# Exploring the interface between a minibinder and CheD

The target was a probable chemoreceptor glutamine deamidase, CheD, from Nitrospirota. Its binding site was a patch of beta strands and neighbouring loops, mixing hydrophobic and charged side chains.

Target sequence: MKISEIRLPIVFLKPGELHMGTNHVAVHTVLGSCVSVTMYNPHKGLAAMCHGLLPNCGCECGSCPEKMKYVECSIVHMINWFYKAGVDKSQIETKVFGGGDVLDKGHCVNALPPERQRLSVGSQNIKAALKVLDEAGFKISAKDVGGNLGRKMFFFTDNGEVLLRKIKKTCTSSQKQMAY

Starting binder, 74 residues: MKRVIIAKAESGNIYEFEIDEEDKAVRIRRLGADDDEENEWILKTPKIKSIESLKEAVVRIYGVDERLEEIEQQ

Predicted structure:
């Protein structure tokens, strides 16, 4: 992909960061086990995107210093931003991406019982995002989650579209090389 | 169900769009390009209305502003 031909300013969203605004940009990130949620309202031009590393804050105090690294906290923060702008939830295009098992390679867990494979951070991040959105009554317009591949994505805040490609994972272990 | 659209540009470039309305996805690639995985992108959109609506994605992926015309596959 030729990123230099994108006519919008590019904003790289690091893990634990949050983008919210009305300026037209291309928000770019790379997802492994992390989850991104995009939210877009075309009528007011509001756009938001998170990049959550972990499903939930383990602290109930509400004053965690890095709240935006948590999927649940990031989504709640974005929802409140839209509500403060007077946007009804039915007018918010919401999409969910990521949560791949790229850190739990089949080699690292291939000798483990199947239930231990379901403890991946990626699976927990997906579950947290879907639960929070469902409890808030949000409809998900599109999603691309799970699997064993990373994702390179661009969120275009001028029209709410997402372009992504799957990143083929190269494993240095001999088992992964043979499966290749 | 998936459906496939082939479009030709004035440049001679040919694009394939594999549309999956259930998955809200359009798989986009340029035919005849190198066969590496960087030639295949997925547009996640609930709103696929026309070949014109896909042109912006082609510009963003390939960096060429091309007028596209759907060609019939016989």

The binder's fourth strand paired with the target's backbone at Val162 and Leu164, with its first helix alongside. All structures were computed, as was every verdict on binding; nothing was measured. Each mutant was made from the running best, initially the starting binder, and replacements always refer to binder residues.

## 1. Ile42 to Met and Ile61 to Trp

With Ile42 to Met and Ile61 to Trp, the binder's predicted hold loosened. Met42 kept the backbone hydrogen bond to the target's Leu164 but stopped packing against it. In the helix, Trp61 added the target's Met1 and Phe156 to isoleucine's contact with Leu163. This mutant alone could not show which replacement was responsible.

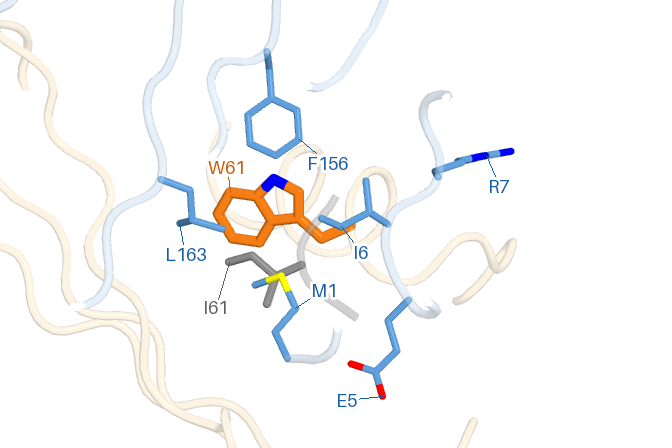
Ile61 to Trp near the target's Met1, Phe156 and Leu163, with the old side chain gray, the new one orange and target residues blue. These views use one predicted model apiece and draw its polar contacts as dashes; the text follows the consensus of the predictions, so the two can differ.

## 2. Trp41 to Glu

Trp41 to Glu was expected to weaken binding greatly. On the pairing strand, tryptophan had rested against the target's Met1, Lys152, Phe154, Leu163, Leu164 and Arg165. The mutant had no reliable pose, probably because a small, charged side chain could not cover that largely greasy surface.

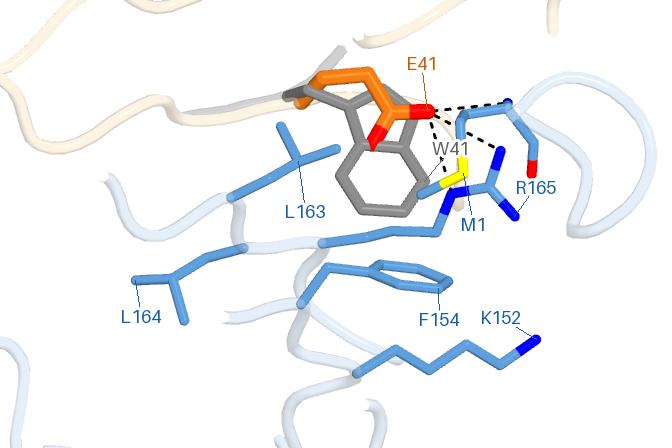
Trp41 to Glu beside the target's Phe154, Leu163 and Arg165.

## 3. Trp41 to Phe

Trp41 to Phe came out weaker than the running best in the prediction. Phenylalanine still touched the target's Met1, Leu163 and Arg165, but lost Lys152, Phe154 and Leu164. An aromatic ring apparently did part of the job, while tryptophan's larger surface did more.

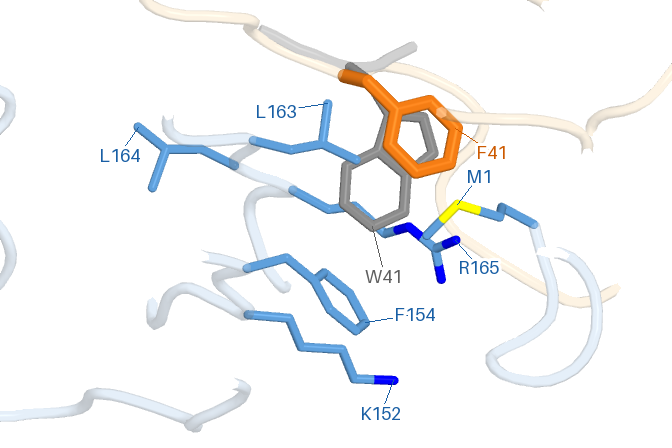
Trp41 to Phe among the target's Met1, Phe154, Leu163 and Arg165.

## 4. Trp41 to Phe and Ile61 to Leu

The mutant with Trp41 to Phe and Ile61 to Leu looked like a far worse binder computationally, and could not be placed with confidence. Both original residues had touched the target's Leu163. Since Phe41 alone cost less, Leu61 seemed to compound the damage.

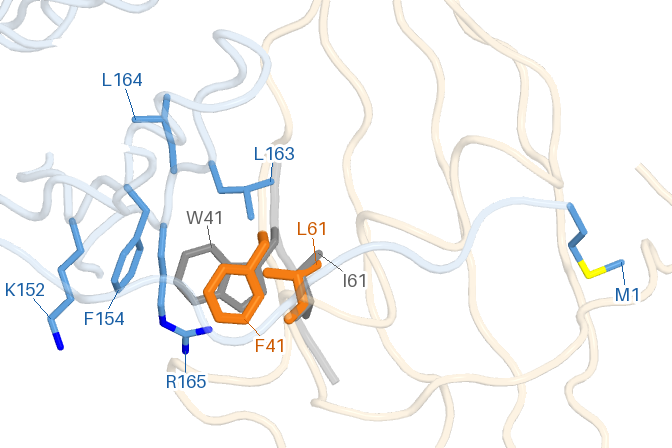
Trp41 to Phe with Ile61 to Leu, shown with the target's Met1, Phe154 and Leu163.

## 5. Arg60 to Trp

With Arg60 to Trp, the modelled association seemed to deteriorate. From the helix, arginine had packed against the target's Phe156 and formed salt bridges with Asp158 and Glu161. Tryptophan kept Phe156 and reached Arg7, Leu8, Ala26 and Leu163, but that packing apparently could not replace a positive charge near acidic residues.

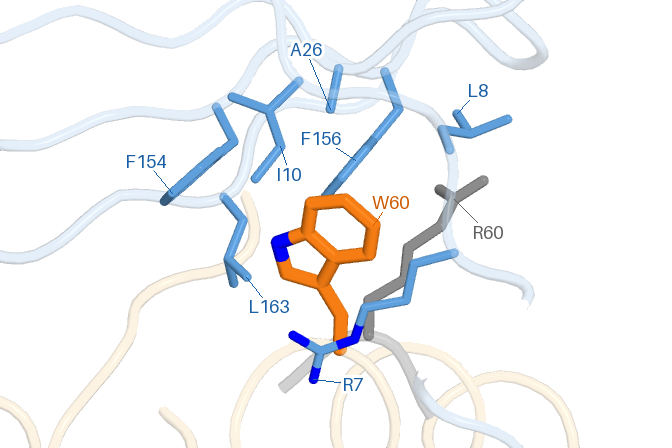
Arg60 to Trp near the target's Arg7, Leu8, Phe156 and Leu163.

## 6. Lys44 to Leu

With Lys44 to Leu, the predicted hold was about unchanged, and lysine stayed. Leucine preserved the backbone pairing with the target's Val162 and the packing against Phe97 and Leu164. It lost Ala142 and the hydrogen bonds to Lys95 and Lys143, but packed against Lys95 and Val162. This strand position did not seem to need a charge.

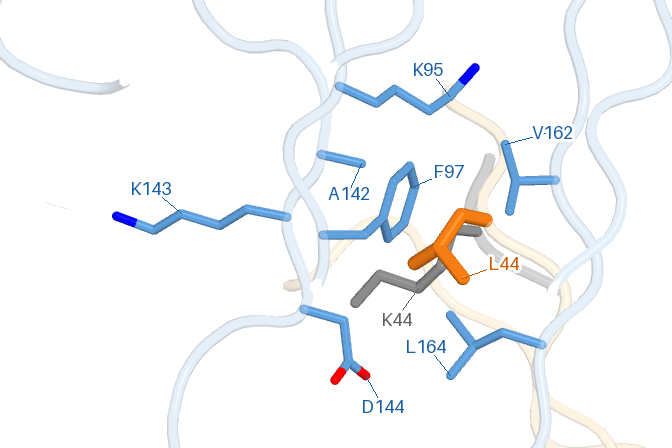
Lys44 to Leu beside the target's Lys95, Phe97, Val162 and Leu164.

## 7. Leu43 to Tyr

Leu43 to Tyr was expected to weaken binding. Both side chains, midway along the pairing strand, lay against the target's Glu161 and Leu163, so the contacts did not explain the loss.

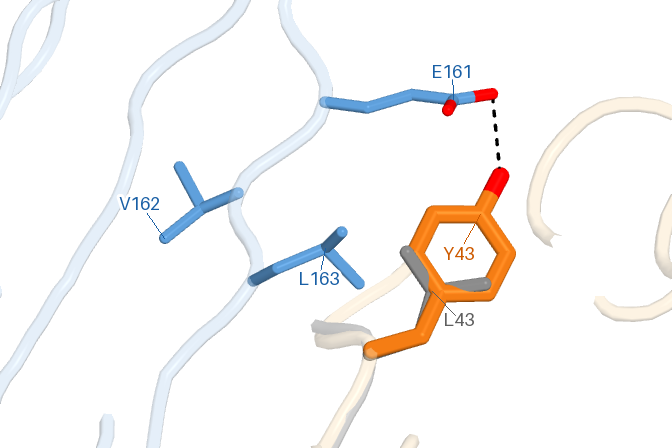
Leu43 to Tyr beside the target's Glu161, Val162 and Leu163.

## 8. Leu43 to Ala and Ile61 to Leu

Against the running best, Leu43 to Ala with Ile61 to Leu was computed to be much weaker. Alanine only grazed the target's Val162 and Leu163, giving up leucine's packing against Glu161 and Leu163. Leu61 kept Leu163 and added Met1. Lost bulk at position 43 was a plausible cause, though not an isolated one.

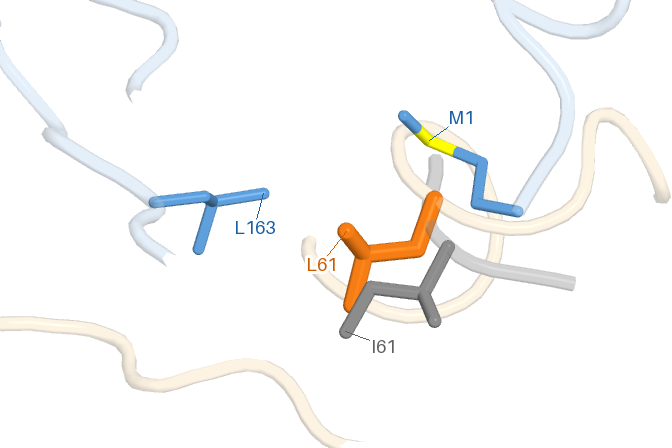
Ile61 to Leu beside the target's Met1 and Leu163.

## 9. Leu43 to Ile and Ile61 to Leu

Combining Leu43 to Ile with Ile61 to Leu gave what looked like a far worse binder in the model, with no dependable pose. The swap preserved size and hydrophobicity, suggesting that side-chain branching mattered around the target's Leu163, at one position or both.

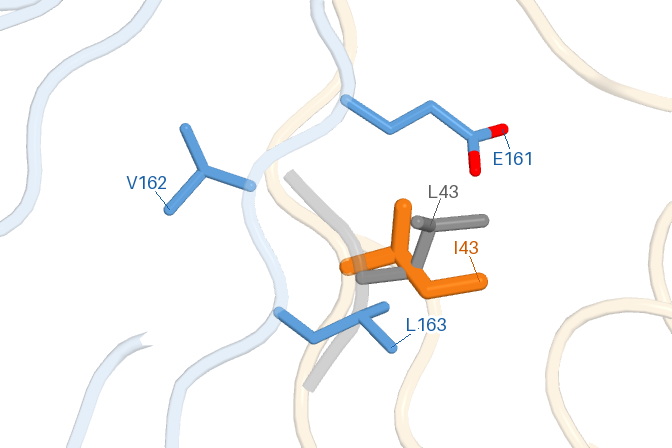
Leu43 to Ile near the target's Glu161, Val162 and Leu163.

## 10. Thr45 to Asp and Arg60 to Gln

With Thr45 to Asp and Arg60 to Gln, the predicted association deteriorated sharply, leaving the pose uncertain. Thr45, on the pairing strand, had only brushed the target's Lys95 and Glu161. Adding a negative charge there while removing arginine's positive one probably suited the target's acidic Asp158 and Glu161 poorly.

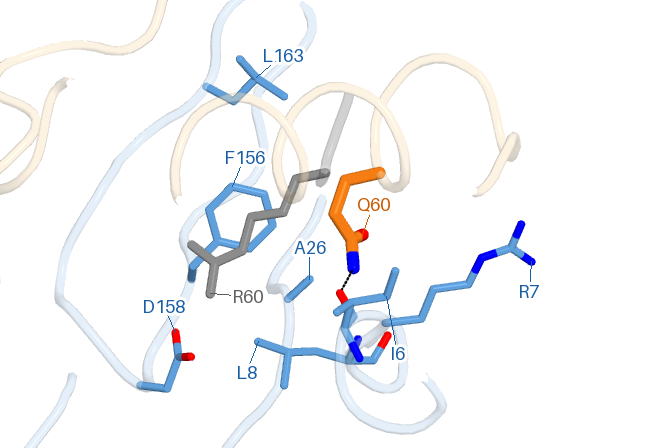
Arg60 to Gln near the target's Phe156, Asp158 and Leu163.

## 11. Ile42 to Met

With Ile42 to Met alone, the computed hold was essentially unchanged, and isoleucine stayed. Methionine again lost the packing against the target's Leu164 while keeping the backbone hydrogen bond. That pointed to Trp61, alone or in combination, as the first mutant's problem.

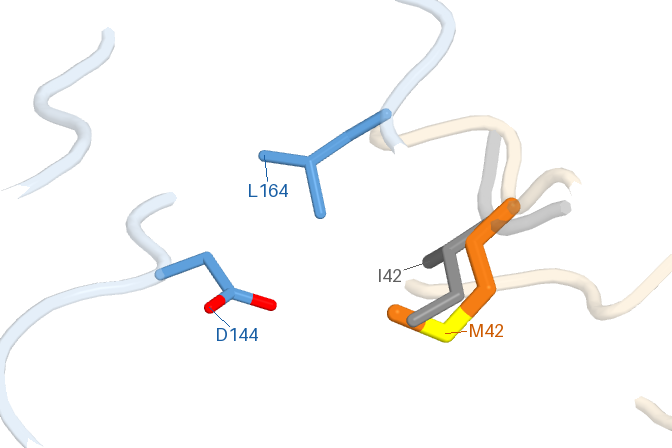
Ile42 to Met beside the target's Asp144 and Leu164.

## 12. Trp41 to Glu and Ile42 to Glu

Trp41 to Glu with Ile42 to Glu was expected to weaken binding severely, and no trustworthy pose emerged. Charges replaced both hydrophobic side chains that had touched the target's Leu164. Glu41 was already very costly alone, so little could be learned about Glu42.

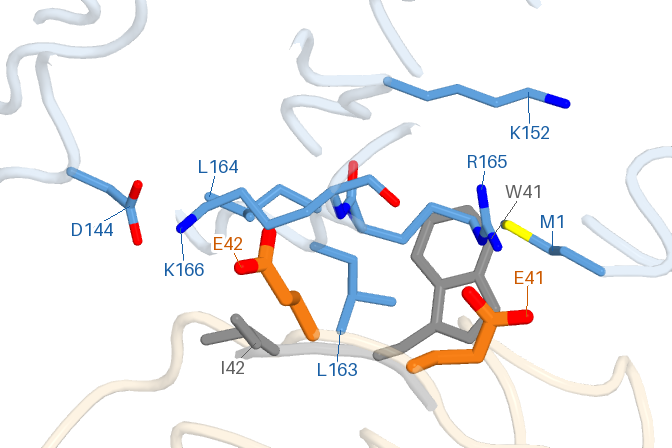
Trp41 to Glu and Ile42 to Glu near the target's Leu163, Leu164 and Arg165.

## 13. Glu37 to Pro

Glu37 to Pro was predicted to bind more strongly and became the running best. In the loop before the pairing strand, glutamate's backbone had hydrogen-bonded to the target's Arg165, which proline scarcely touched. The contacts did not account for the gain; proline may have stiffened the loop in a useful shape.

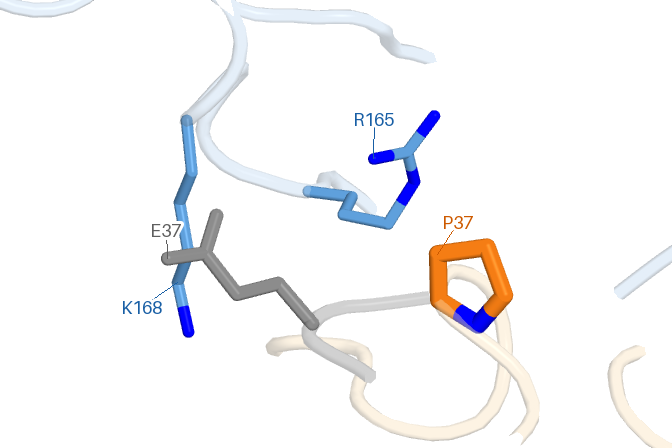
Glu37 to Pro near the target's Arg165 and Lys168.

## 14. Trp41 to Glu

With Pro37 carried forward, the Trp41 to Glu mutant looked like a far worse binder in the calculation. Without tryptophan against the target's Phe154, Leu163 and their neighbours, the pose was again unresolved. The altered loop did not compensate.

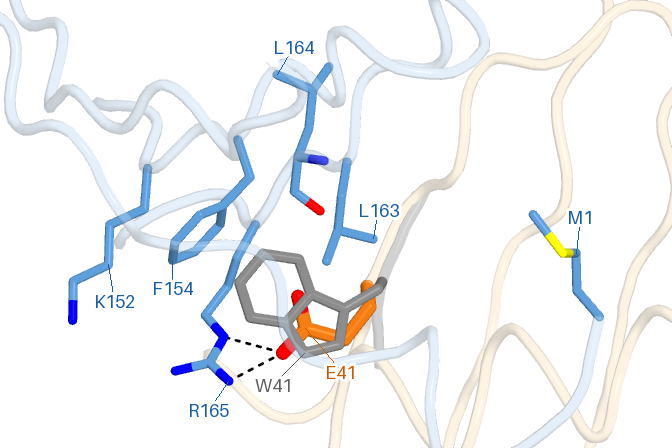
Trp41 to Glu near the target's Met1, Phe154 and Leu163.

## 15. Lys44 to Ser and Pro46 to Gln

With Lys44 to Ser and Pro46 to Gln, the modelled association seemed to improve, and both joined Pro37 in the running best.

Serine gave up lysine's contacts with the target's Ala142, Lys143 and Leu164, and a salt bridge to Asp144 seen in the previous best. It kept Phe97 and the backbone bonds to Lys95 and Val162, and added a side-chain hydrogen bond to Lys95. Just past the strand, Gln46 lay against the target's Glu93, whereas proline had touched Ser141. These polar side chains may have suited this charged edge, but neither could be credited alone.

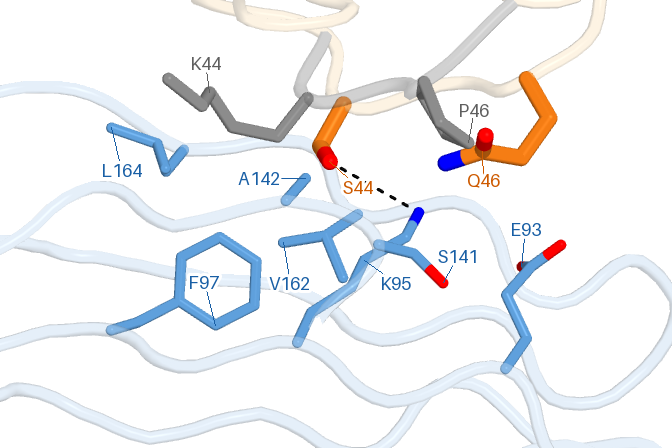
Lys44 to Ser and Pro46 to Gln beside the target's Glu93, Lys95, Phe97 and Ser141.

## 16. Arg60 to Lys

With Arg60 to Lys, the predicted hold stayed about the same, and arginine was retained. Lysine lost the salt bridge to the target's Asp158, kept Phe156 and added Leu163. A long, positive side chain seemed sufficient even without that particular bridge.

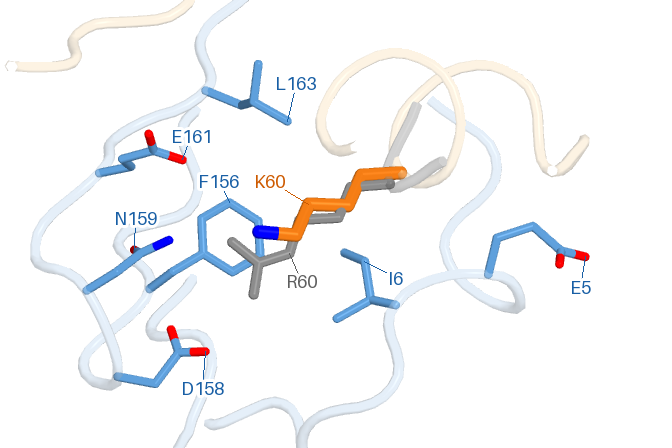
Arg60 to Lys near the target's Phe156, Asp158, Glu161 and Leu163.

## 17. Trp41 to Glu and Ser44 to Phe

Trp41 to Glu with Ser44 to Phe was expected to weaken binding greatly. The binder shifted, and Glu41 reached only the target's Met1. Phe44 lost the hydrogen bonds to Lys95 but packed against the target's Lys95, Phe97, Asp144, Val162 and Leu164. That broader contact apparently could not offset losing tryptophan.

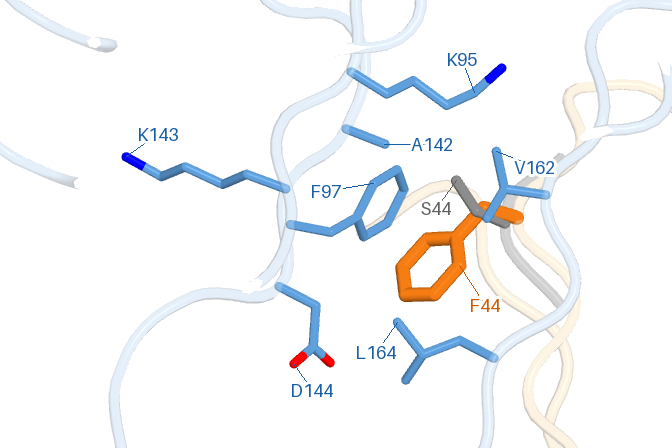
Ser44 to Phe among the target's Lys95, Phe97, Asp144 and Leu164.

## 18. Ala9 to Lys and Ile61 to Leu

Ala9 to Lys with Ile61 to Leu was far weaker than the running best in the prediction. On the first strand, where alanine had made no lasting contact, Lys9 formed a salt bridge with the target's Glu5. However, the binder moved, and Leu61 lost its footing on the target's Leu163. Every mutant containing Leu61 fared very poorly, though it was never tested alone.

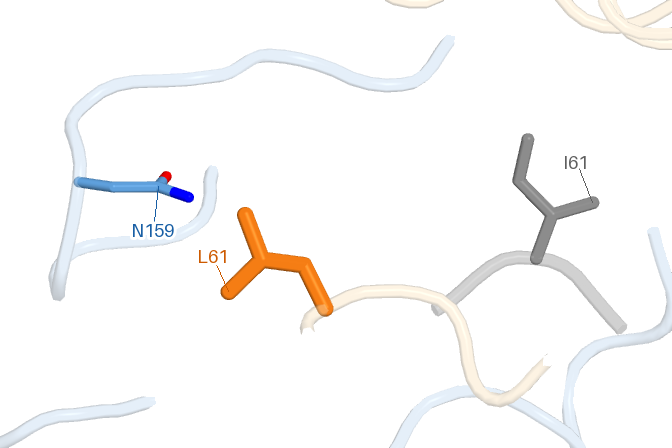
Ile61 to Leu, with the target's Asn159.

## The final design

The best design was mutant 15, carrying Glu37 to Pro, Lys44 to Ser and Pro46 to Gln. It was predicted to bind far better than the start, with a confidently modelled interface.

Final sequence: MKRVIIAKAESGNIYEFEIDEEDKAVRIRRLGADDDPENEWILSTQKIKSIESLKEAVVRIYGVDERLEEIEQQ

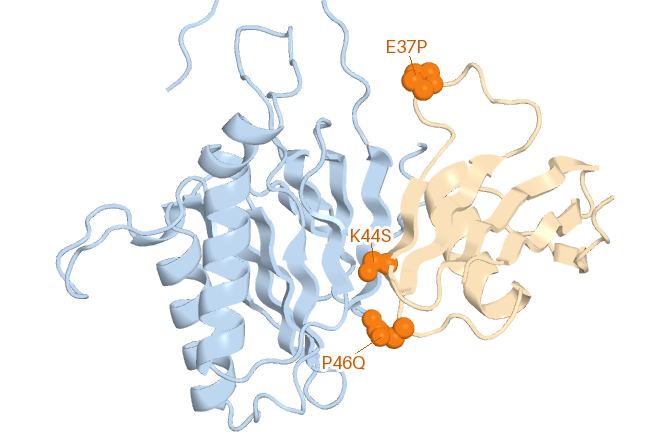
The final complex, with the target pale blue, the binder pale orange and the changed side chains as orange spheres.

The predictions favored a binder strand paired with the target's Val162 and Leu164, with Trp41, Leu43 and Ile61 gathered around the target's Leu163. Binder position 41 needed tryptophan's broad ring, and position 60 did best with arginine or lysine, near the target's Phe156 and Asp158. Positions 42 and 44 were more forgiving, accepting methionine and leucine respectively. At the margins, the models preferred Pro37 and the polar pair of Ser44 and Gln46, facing the target's Lys95 and Glu93.

They argued against shrinking or charging position 41, putting tyrosine at 43 or tryptophan at 60, and making the binder more negative near the target's acidic residues. Even conservative swaps involving Leu43 and Ile61 looked risky, and extra contacts alone were no guarantee of better predicted binding.